Scientist: The target is the GST C-terminal domain of protein IN2-1 from Zea mays: DGPALLPEDAAKRQFADELFASANAFTKALYSPLLSHAAVSDEVVAALDKLEADLSKFDDGPFFLGQFSLADVAYVTILERVQIYYSHLRNYDIAQGRPNLQEFIDEMNKIEAYAQTKNDPLFLLDLAKSHL

The starting nanobody, numbered sequentially like the target, is: QVQLQESGGGLVQAGGSLRLSCAASRSLDGLYKMNWYRQPPGMQRELVATITSDGSTDYADSVKGRFTISRDRARNTVYLQMNSLKPEDTGVYYCNALIVDLDDFDLYDYWGQGTQVTVSS

Folding the sequences together gives this model.
Amino acid sequence: DGPALLPEDAAKRQFADELFASANAFTKALYSPLLSHAAVSDEVVAALDKLEADLSKFDDGPFFLGQFSLADVAYVTILERVQIYYSHLRNYDIAQGRPNLQEFIDEMNKIEAYAQTKNDPLFLLDLAKSHL
Amino acid sequence: QVQLQESGGGLVQAGGSLRLSCAASRSLDGLYKMNWYRQPPGMQRELVATITSDGSTDYADSVKGRFTISRDRARNTVYLQMNSLKPEDTGVYYCNALIVDLDDFDLYDYWGQGTQVTVSS
Repeated sequence: DGPALLPEDAAKRQFADELFASANAFTKALYSPLLSHAAVSDEVVAALDKLEADLSKFDDGPFFLGQFSLADVAYVTILERVQIYYSHLRNYDIAQGRPNLQEFIDEMNKIEAYAQTKNDPLFLLDLAKSHL
Repeated sequence: QVQLQESGGGLVQAGGSLRLSCAASRSLDGLYKMNWYRQPPGMQRELVATITSDGSTDYADSVKGRFTISRDRARNTVYLQMNSLKPEDTGVYYCNALIVDLDDFDLYDYWGQGTQVTVSS
């Protein structure tokens, strides 16, 4: 089965809504310097630090809502790409100094359904070398 | 999916000017990077000019001061104004777009078919 569509807990539902509402801003913050050939900015650092803090909101698991949900799928899609791009193009490990983010990434990679849908790292690197 | 259509190429004498156009099949109002590449005869493709969604531009050293990249958001079109053309500017010019899709958060890469520019002595 896939991730839970909606959590039963009202606080988790509210936080999921906040996470979905913030996803576009997070995406823009992470991709803008890559597209403009800019260095890692304070805005990137702040966006990643916020995500690190968000991952501590619930303590019943390593995921945004504690247990695995659609919020994790949304953000891991972004993180999969930018982790490779920042590491290769900016020598910047987005998870270094962010243990909750590192654990989140490690735990997402153990989920078979997600692992089967990931892009080939070589494909992403080729795209980065060609254009970023 | 986005389609890119180049136009404006042709034969021009050295010292002349050409304006290339790259029309995109959908809106240029998100996060993107638009590039012009060229491939001289028998050589590798090379980046010529870049414009990003924030308006920033960059140029290869060989064309700085002679070429200008610009856009018309209303027409979903990016332009390359090429002045003071030299025979070494001869080649096939390709429009390229790198677009962030905010619905699935993926980065997509699109290419046009190319337009021939020939600069004669």

Colleague: All structures and binding effects here are model predictions, and experiments might show something different.

Scientist: The first mutant changes the nanobody's D to T at position 109, in CDR3. The aspartate lies against the target's L127 and H131 and hydrogen bonds to that histidine. What happens?

Colleague: Computed binding goes down sharply, and the mutant has no reliable placement on the target. Threonine is neutral and branches close to the backbone, so it may be unable to reproduce the carboxylate's bond to H131. The starting design remains the template for further mutations.

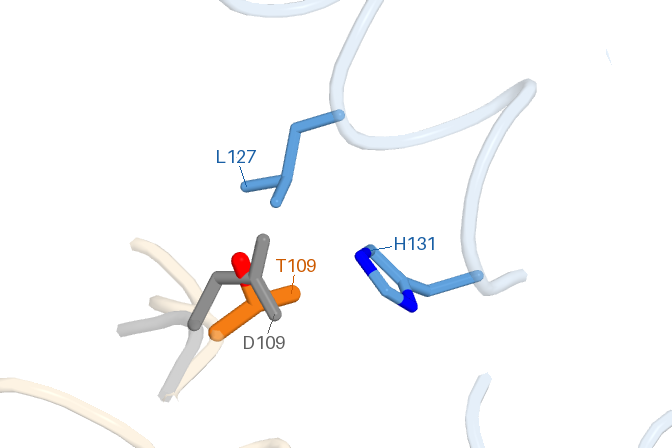
D109T laid onto the template's pose near target L127 and H131, with the old side chain gray, the new one orange and target residues blue. The close-ups each come from a single predicted structure, whose polar contacts are dashed; the text goes by what most predictions agree on, which may be fewer bonds.

Scientist: What about L to I at position 31, in CDR1? That leucine rests on the target's K28.

Colleague: It scores far below the template, again without a trustworthy pose. The two residues are isomers, so the difficulty is probably shape. Isoleucine branches nearer the backbone, which could spoil the fit against the target helix or alter the loop. We keep leucine.

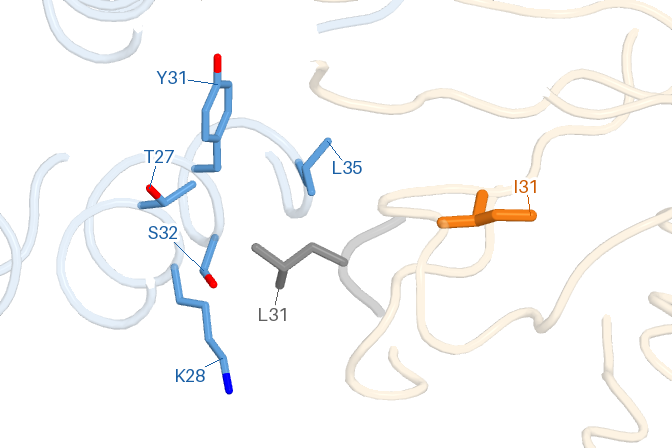
L31I laid onto the template's pose, with target T27, K28, Y31, S32 and L35.

Scientist: The next mutant combines Y to A at position 32 in CDR1, S to I at position 56 in CDR2, and D to T at position 104 in CDR3. Y32 only grazes the target's L35, S56 has no lasting contact, and D104 just brushes the target's T77.

Colleague: The combination is predicted to stabilize the complex and becomes the template. A32 still only grazes L35, but I56 packs against the target's S36, and the backbone of T104 hydrogen bonds to its R81. Elsewhere, the nanobody's L31 adds packing on T27 and L35, and its K33 on H131, while its L102 eases away from T27 and its F105 from A23. The added packing and backbone bond could explain the gain, though no single mutation can be credited.

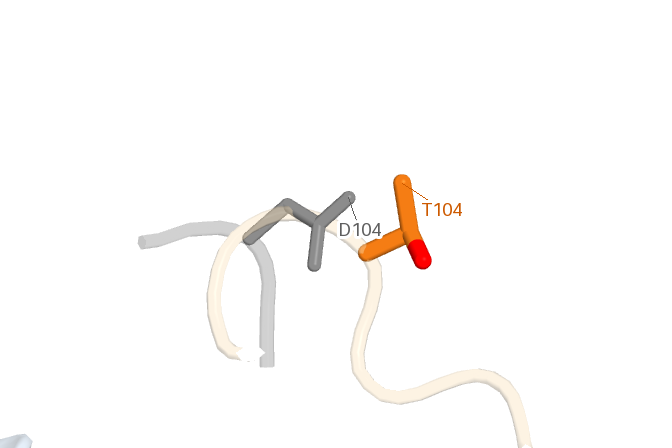
D104T, with no target residue near enough to be drawn.

Scientist: Now D to G at position 103, in CDR3. This aspartate makes no consistent contact with the target.

Colleague: That is expected to hurt badly, so aspartate stays. Glycine makes no consistent contact either, and the interface offers no explanation. Perhaps the aspartate helps hold a loop shape that flexible glycine lets slip.

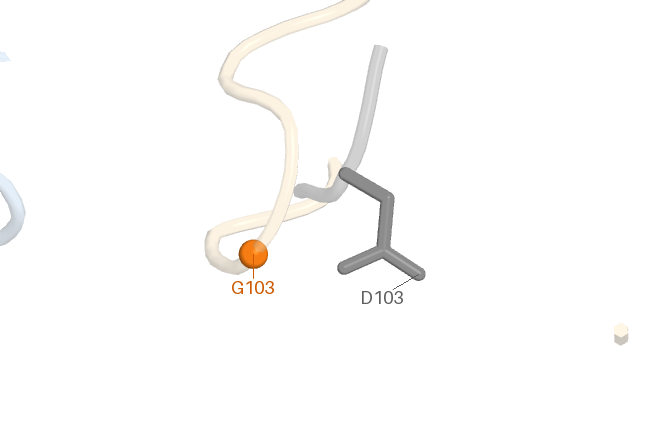
D103G, with no target residue within drawing distance.

Scientist: And T to R at position 52, in CDR2, where the threonine packs against the target's S36?

Colleague: Computed binding falls a long way, and no dependable pose emerges. A small residue nestled against the target may leave too little room for a long, charged replacement. The template keeps threonine.

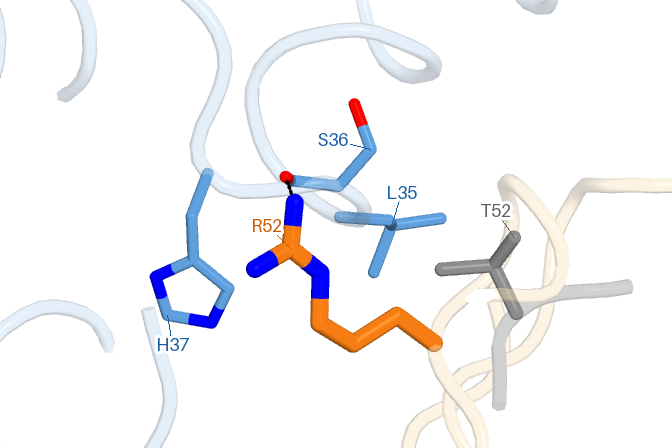
T52R beside target L35, S36 and H37.

Scientist: Also in CDR2, take D to E at position 54. The aspartate makes only glancing contact with the target's S32.

Colleague: This mutant scores below the template and is set aside. The longer glutamate does form a hydrogen bond to S32, but the nanobody's K33 stops packing on H131. Accommodating the extra length may shift the binder enough to cost more than the new bond provides.

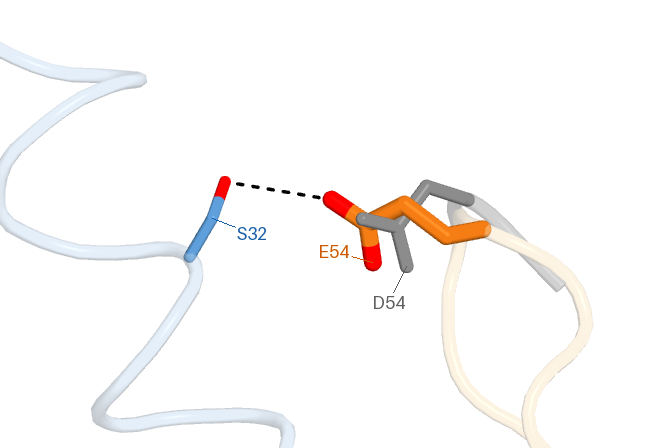
D54E next to target S32.

Scientist: How does L to E at position 102 fare? In the current template, this CDR3 leucine only skims the target's T27.

Colleague: Computed binding goes up, and the mutant becomes the template. Glutamate has no persistent target contact, so a new interaction does not account for it. One possibility is that this position mostly faces water, where a charged side chain is more at home than a greasy one.

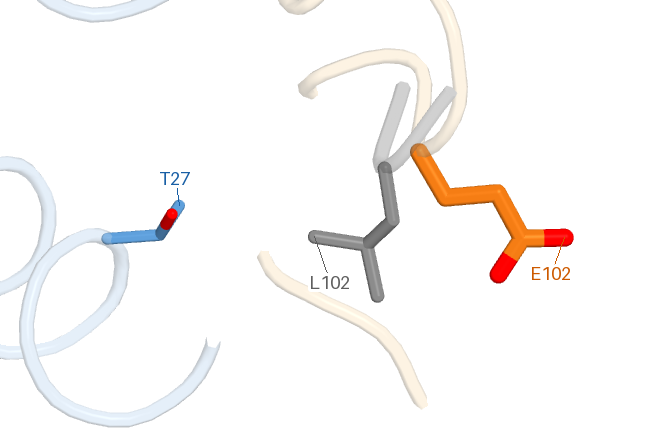
L102E near target T27.

Scientist: Next is F to R at position 105, in CDR3. The ring packs against the target's T27, Y31, T77 and I78, and the backbone hydrogen bonds to Y31.

Colleague: It is predicted to destabilize the complex severely, so it is not kept. Arginine hydrogen bonds to N24 and T27 and packs on T27 and I78, but the backbone bond to Y31 disappears. The nanobody's L31 and D106 gain packing on S32 and R81, respectively. However, its K33 and V100 lose their contacts with L35, and T104 loses its backbone bond to R81. Fitting arginine in seems to displace the loop and disturb its neighbors.

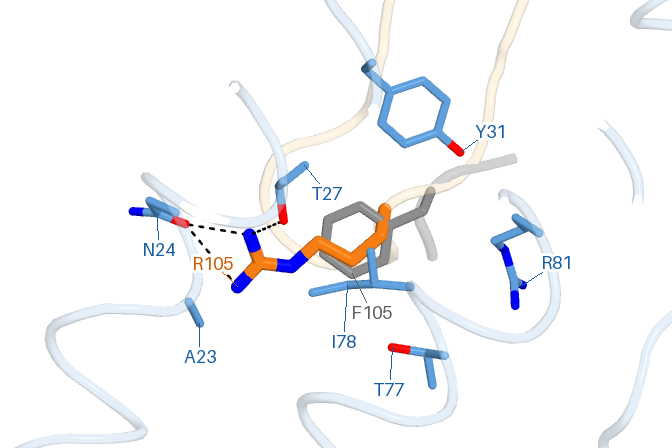
F105R among target A23, N24, T27, Y31, T77, I78 and R81.

Scientist: Suppose CDR3 takes T to H at position 104, D to E at position 106, and L to W at position 107 together. On the target, T104 bonds to R81 through its own backbone, D106 forms a salt bridge with R81, and L107 sits against Y85, L127, A128 and L132.

Colleague: The mutant scores far below the template and cannot be placed with confidence, so all three are dropped. Tryptophan might crowd the hydrophobic patch, glutamate might misalign the salt bridge, or histidine might bend the loop. Their effects cannot be separated here.

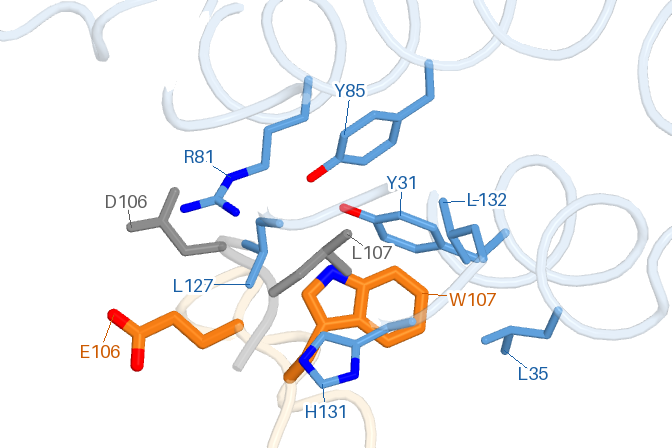
L107W and D106E with target Y31, L35, R81, Y85, L127, H131 and L132.

Scientist: What about only L to M at position 107, replacing the leucine on that same patch?

Colleague: Computed binding drops steeply, and leucine stays. Methionine still touches the target's Y85, L127 and L132, but misses A128. The nanobody's T50 and D58 pick up contacts with H37, and its F105 with R81, while its V100 leaves L35. That suggests a shifted fit. The patch appears to need leucine's compact, branched shape as well as its hydrophobicity.

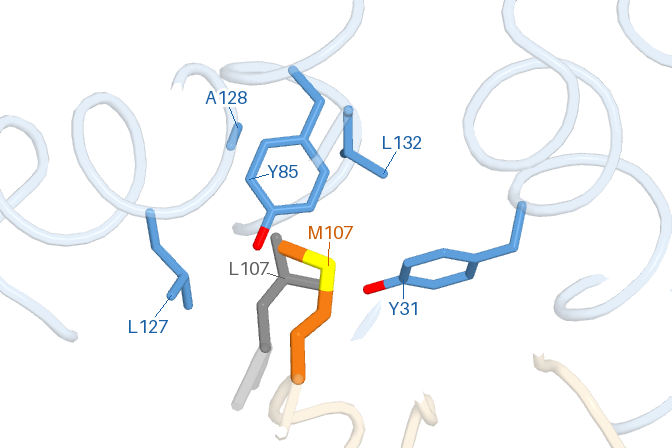
L107M against target Y31, Y85, L127, A128 and L132.

Scientist: And L to P at position 107, giving up those same leucine contacts?

Colleague: That is expected to hurt greatly, and it yields no credible pose. Proline has less reach, restricts the backbone and lacks an amide hydrogen, so it could both underfill the patch and distort CDR3. The template is unchanged.

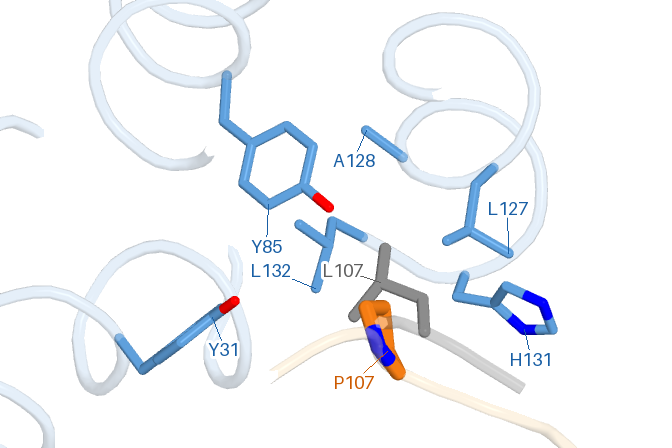
L107P with target Y31, Y85, L127, A128, H131 and L132.

Scientist: Back in CDR2, consider D to Y at position 54, where the aspartate lightly touches the target's S32.

Colleague: The prediction is a strongly destabilized complex with no settled placement, so we retain aspartate. Both glutamate and tyrosine are larger than the original, and the bulkier one fares worse. Space may be limited here, although tyrosine also removes the negative charge.

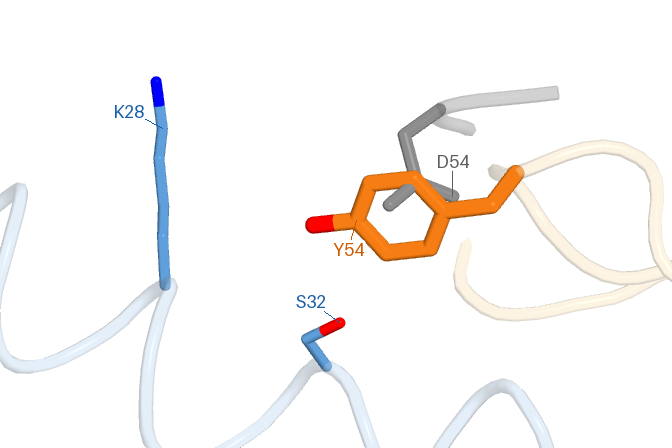
D54Y near target K28 and S32.

Scientist: What does F to L at position 105 do? It replaces the ring that contacts the target's T27, Y31, T77 and I78.

Colleague: It scores far below the template, with an uncertain pose, and is not carried forward. Being hydrophobic is apparently not enough here. Leucine's forked side chain may fit poorly in a space that accepts a flat ring.

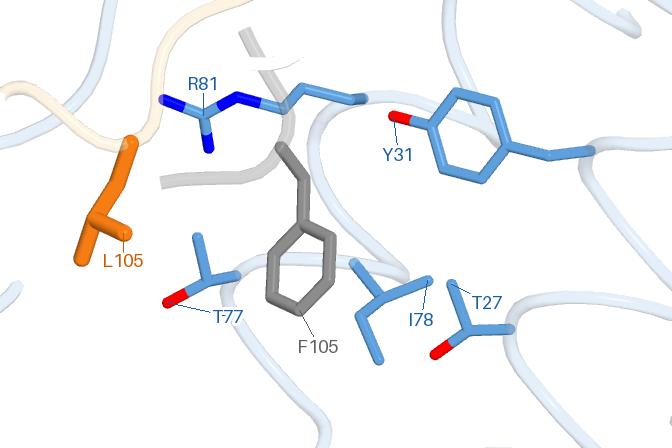
F105L laid onto the template's pose, with target T27, Y31, T77, I78 and R81.

Scientist: Then F to G at position 105, removing that ring and its packing altogether?

Colleague: Computed binding goes up, and this becomes the template. Glycine gives up the side-chain packing but retains the backbone hydrogen bond to the target's Y31. Phenylalanine has that bond too, arginine loses it, and leucine gives no pose to judge. My inference is that backbone placement matters more than filling the space, and glycine may let the loop settle with less strain.

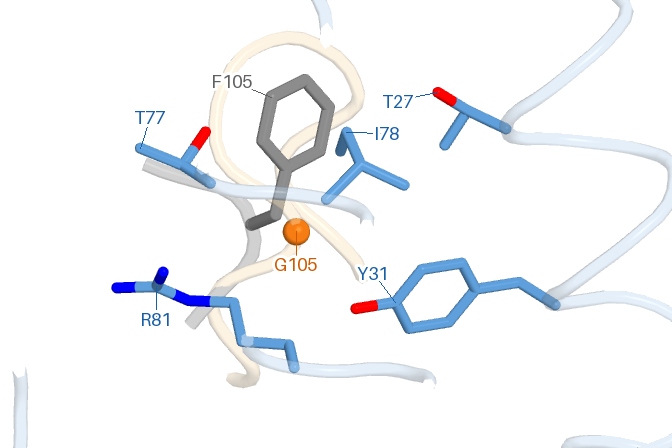
F105G with target T27, Y31, T77, I78 and R81.

Scientist: How about L to N at position 98, in CDR3? The leucine leans on the target's H131.

Colleague: That is predicted to destabilize the complex markedly, so leucine is retained. Asparagine still contacts H131, and the nanobody's L107 and D109 gain packing there. But its K33 loses packing on H131, L107 on A128, and D109 on L127. A polar amide in place of a hydrophobic side chain may rearrange this whole corner of the interface.

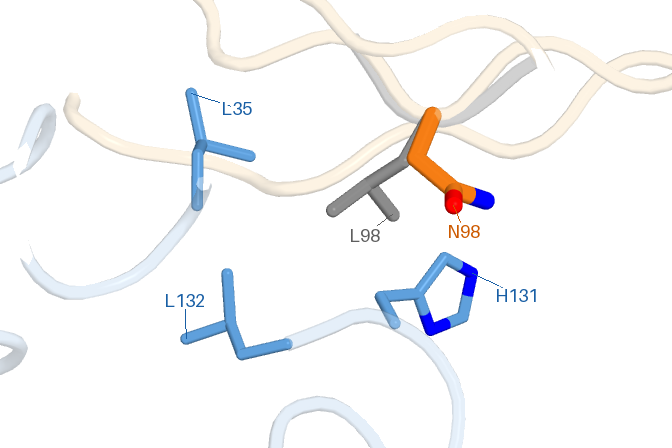
L98N beside target L35, H131 and L132.

Scientist: Which design comes out best overall?

Colleague: The template carrying Y to A at position 32, S to I at position 56, L to E at position 102, D to T at position 104, and F to G at position 105. It scores far above the start, with a confidently predicted interface.

Its sequence is: QVQLQESGGGLVQAGGSLRLSCAASRSLDGLAKMNWYRQPPGMQRELVATITSDGITDYADSVKGRFTISRDRARNTVYLQMNSLKPEDTGVYYCNALIVDEDTGDLYDYWGQGTQVTVSS

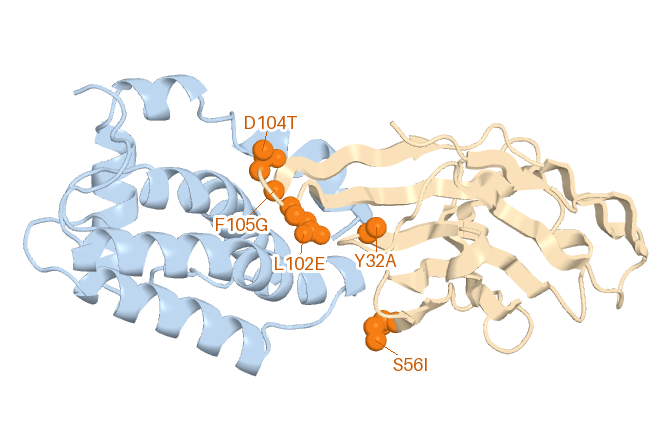
The whole final complex, with the target pale blue, the nanobody pale orange, and side chains that differ from the start as orange spheres.

Scientist: So what does this target want from a binder?

Colleague: The predictions favor closely fitted hydrophobic side chains, especially leucine. The nanobody's L31 covers the target's T27, K28, Y31 and L35, its L107 sits on Y85, L127, A128 and L132, and its L98 meets H131. The binder's V100, T52 and I56 add packing around the target's Y31, L35 and S36, though the individual value of V100 and I56 is untested.

For polar contacts, the favored design uses K33 to hydrogen bond to the target's H37 and the backbones of L35 and H131, and D106 to form a salt bridge with R81. CDR3 also binds through its backbone, from T104 to the target's T77 and R81 and from G105 to its Y31. Glycine is the best residue tried at binder position 105, and glutamate is preferred over leucine at 102.

The predictions argue against larger side chains at binder positions 52 and 54, arginine or leucine at 105, and a polar amide at 98. They also favor keeping aspartate at 103 and 109, and avoiding even similar hydrophobic replacements for the leucines at 31 and 107.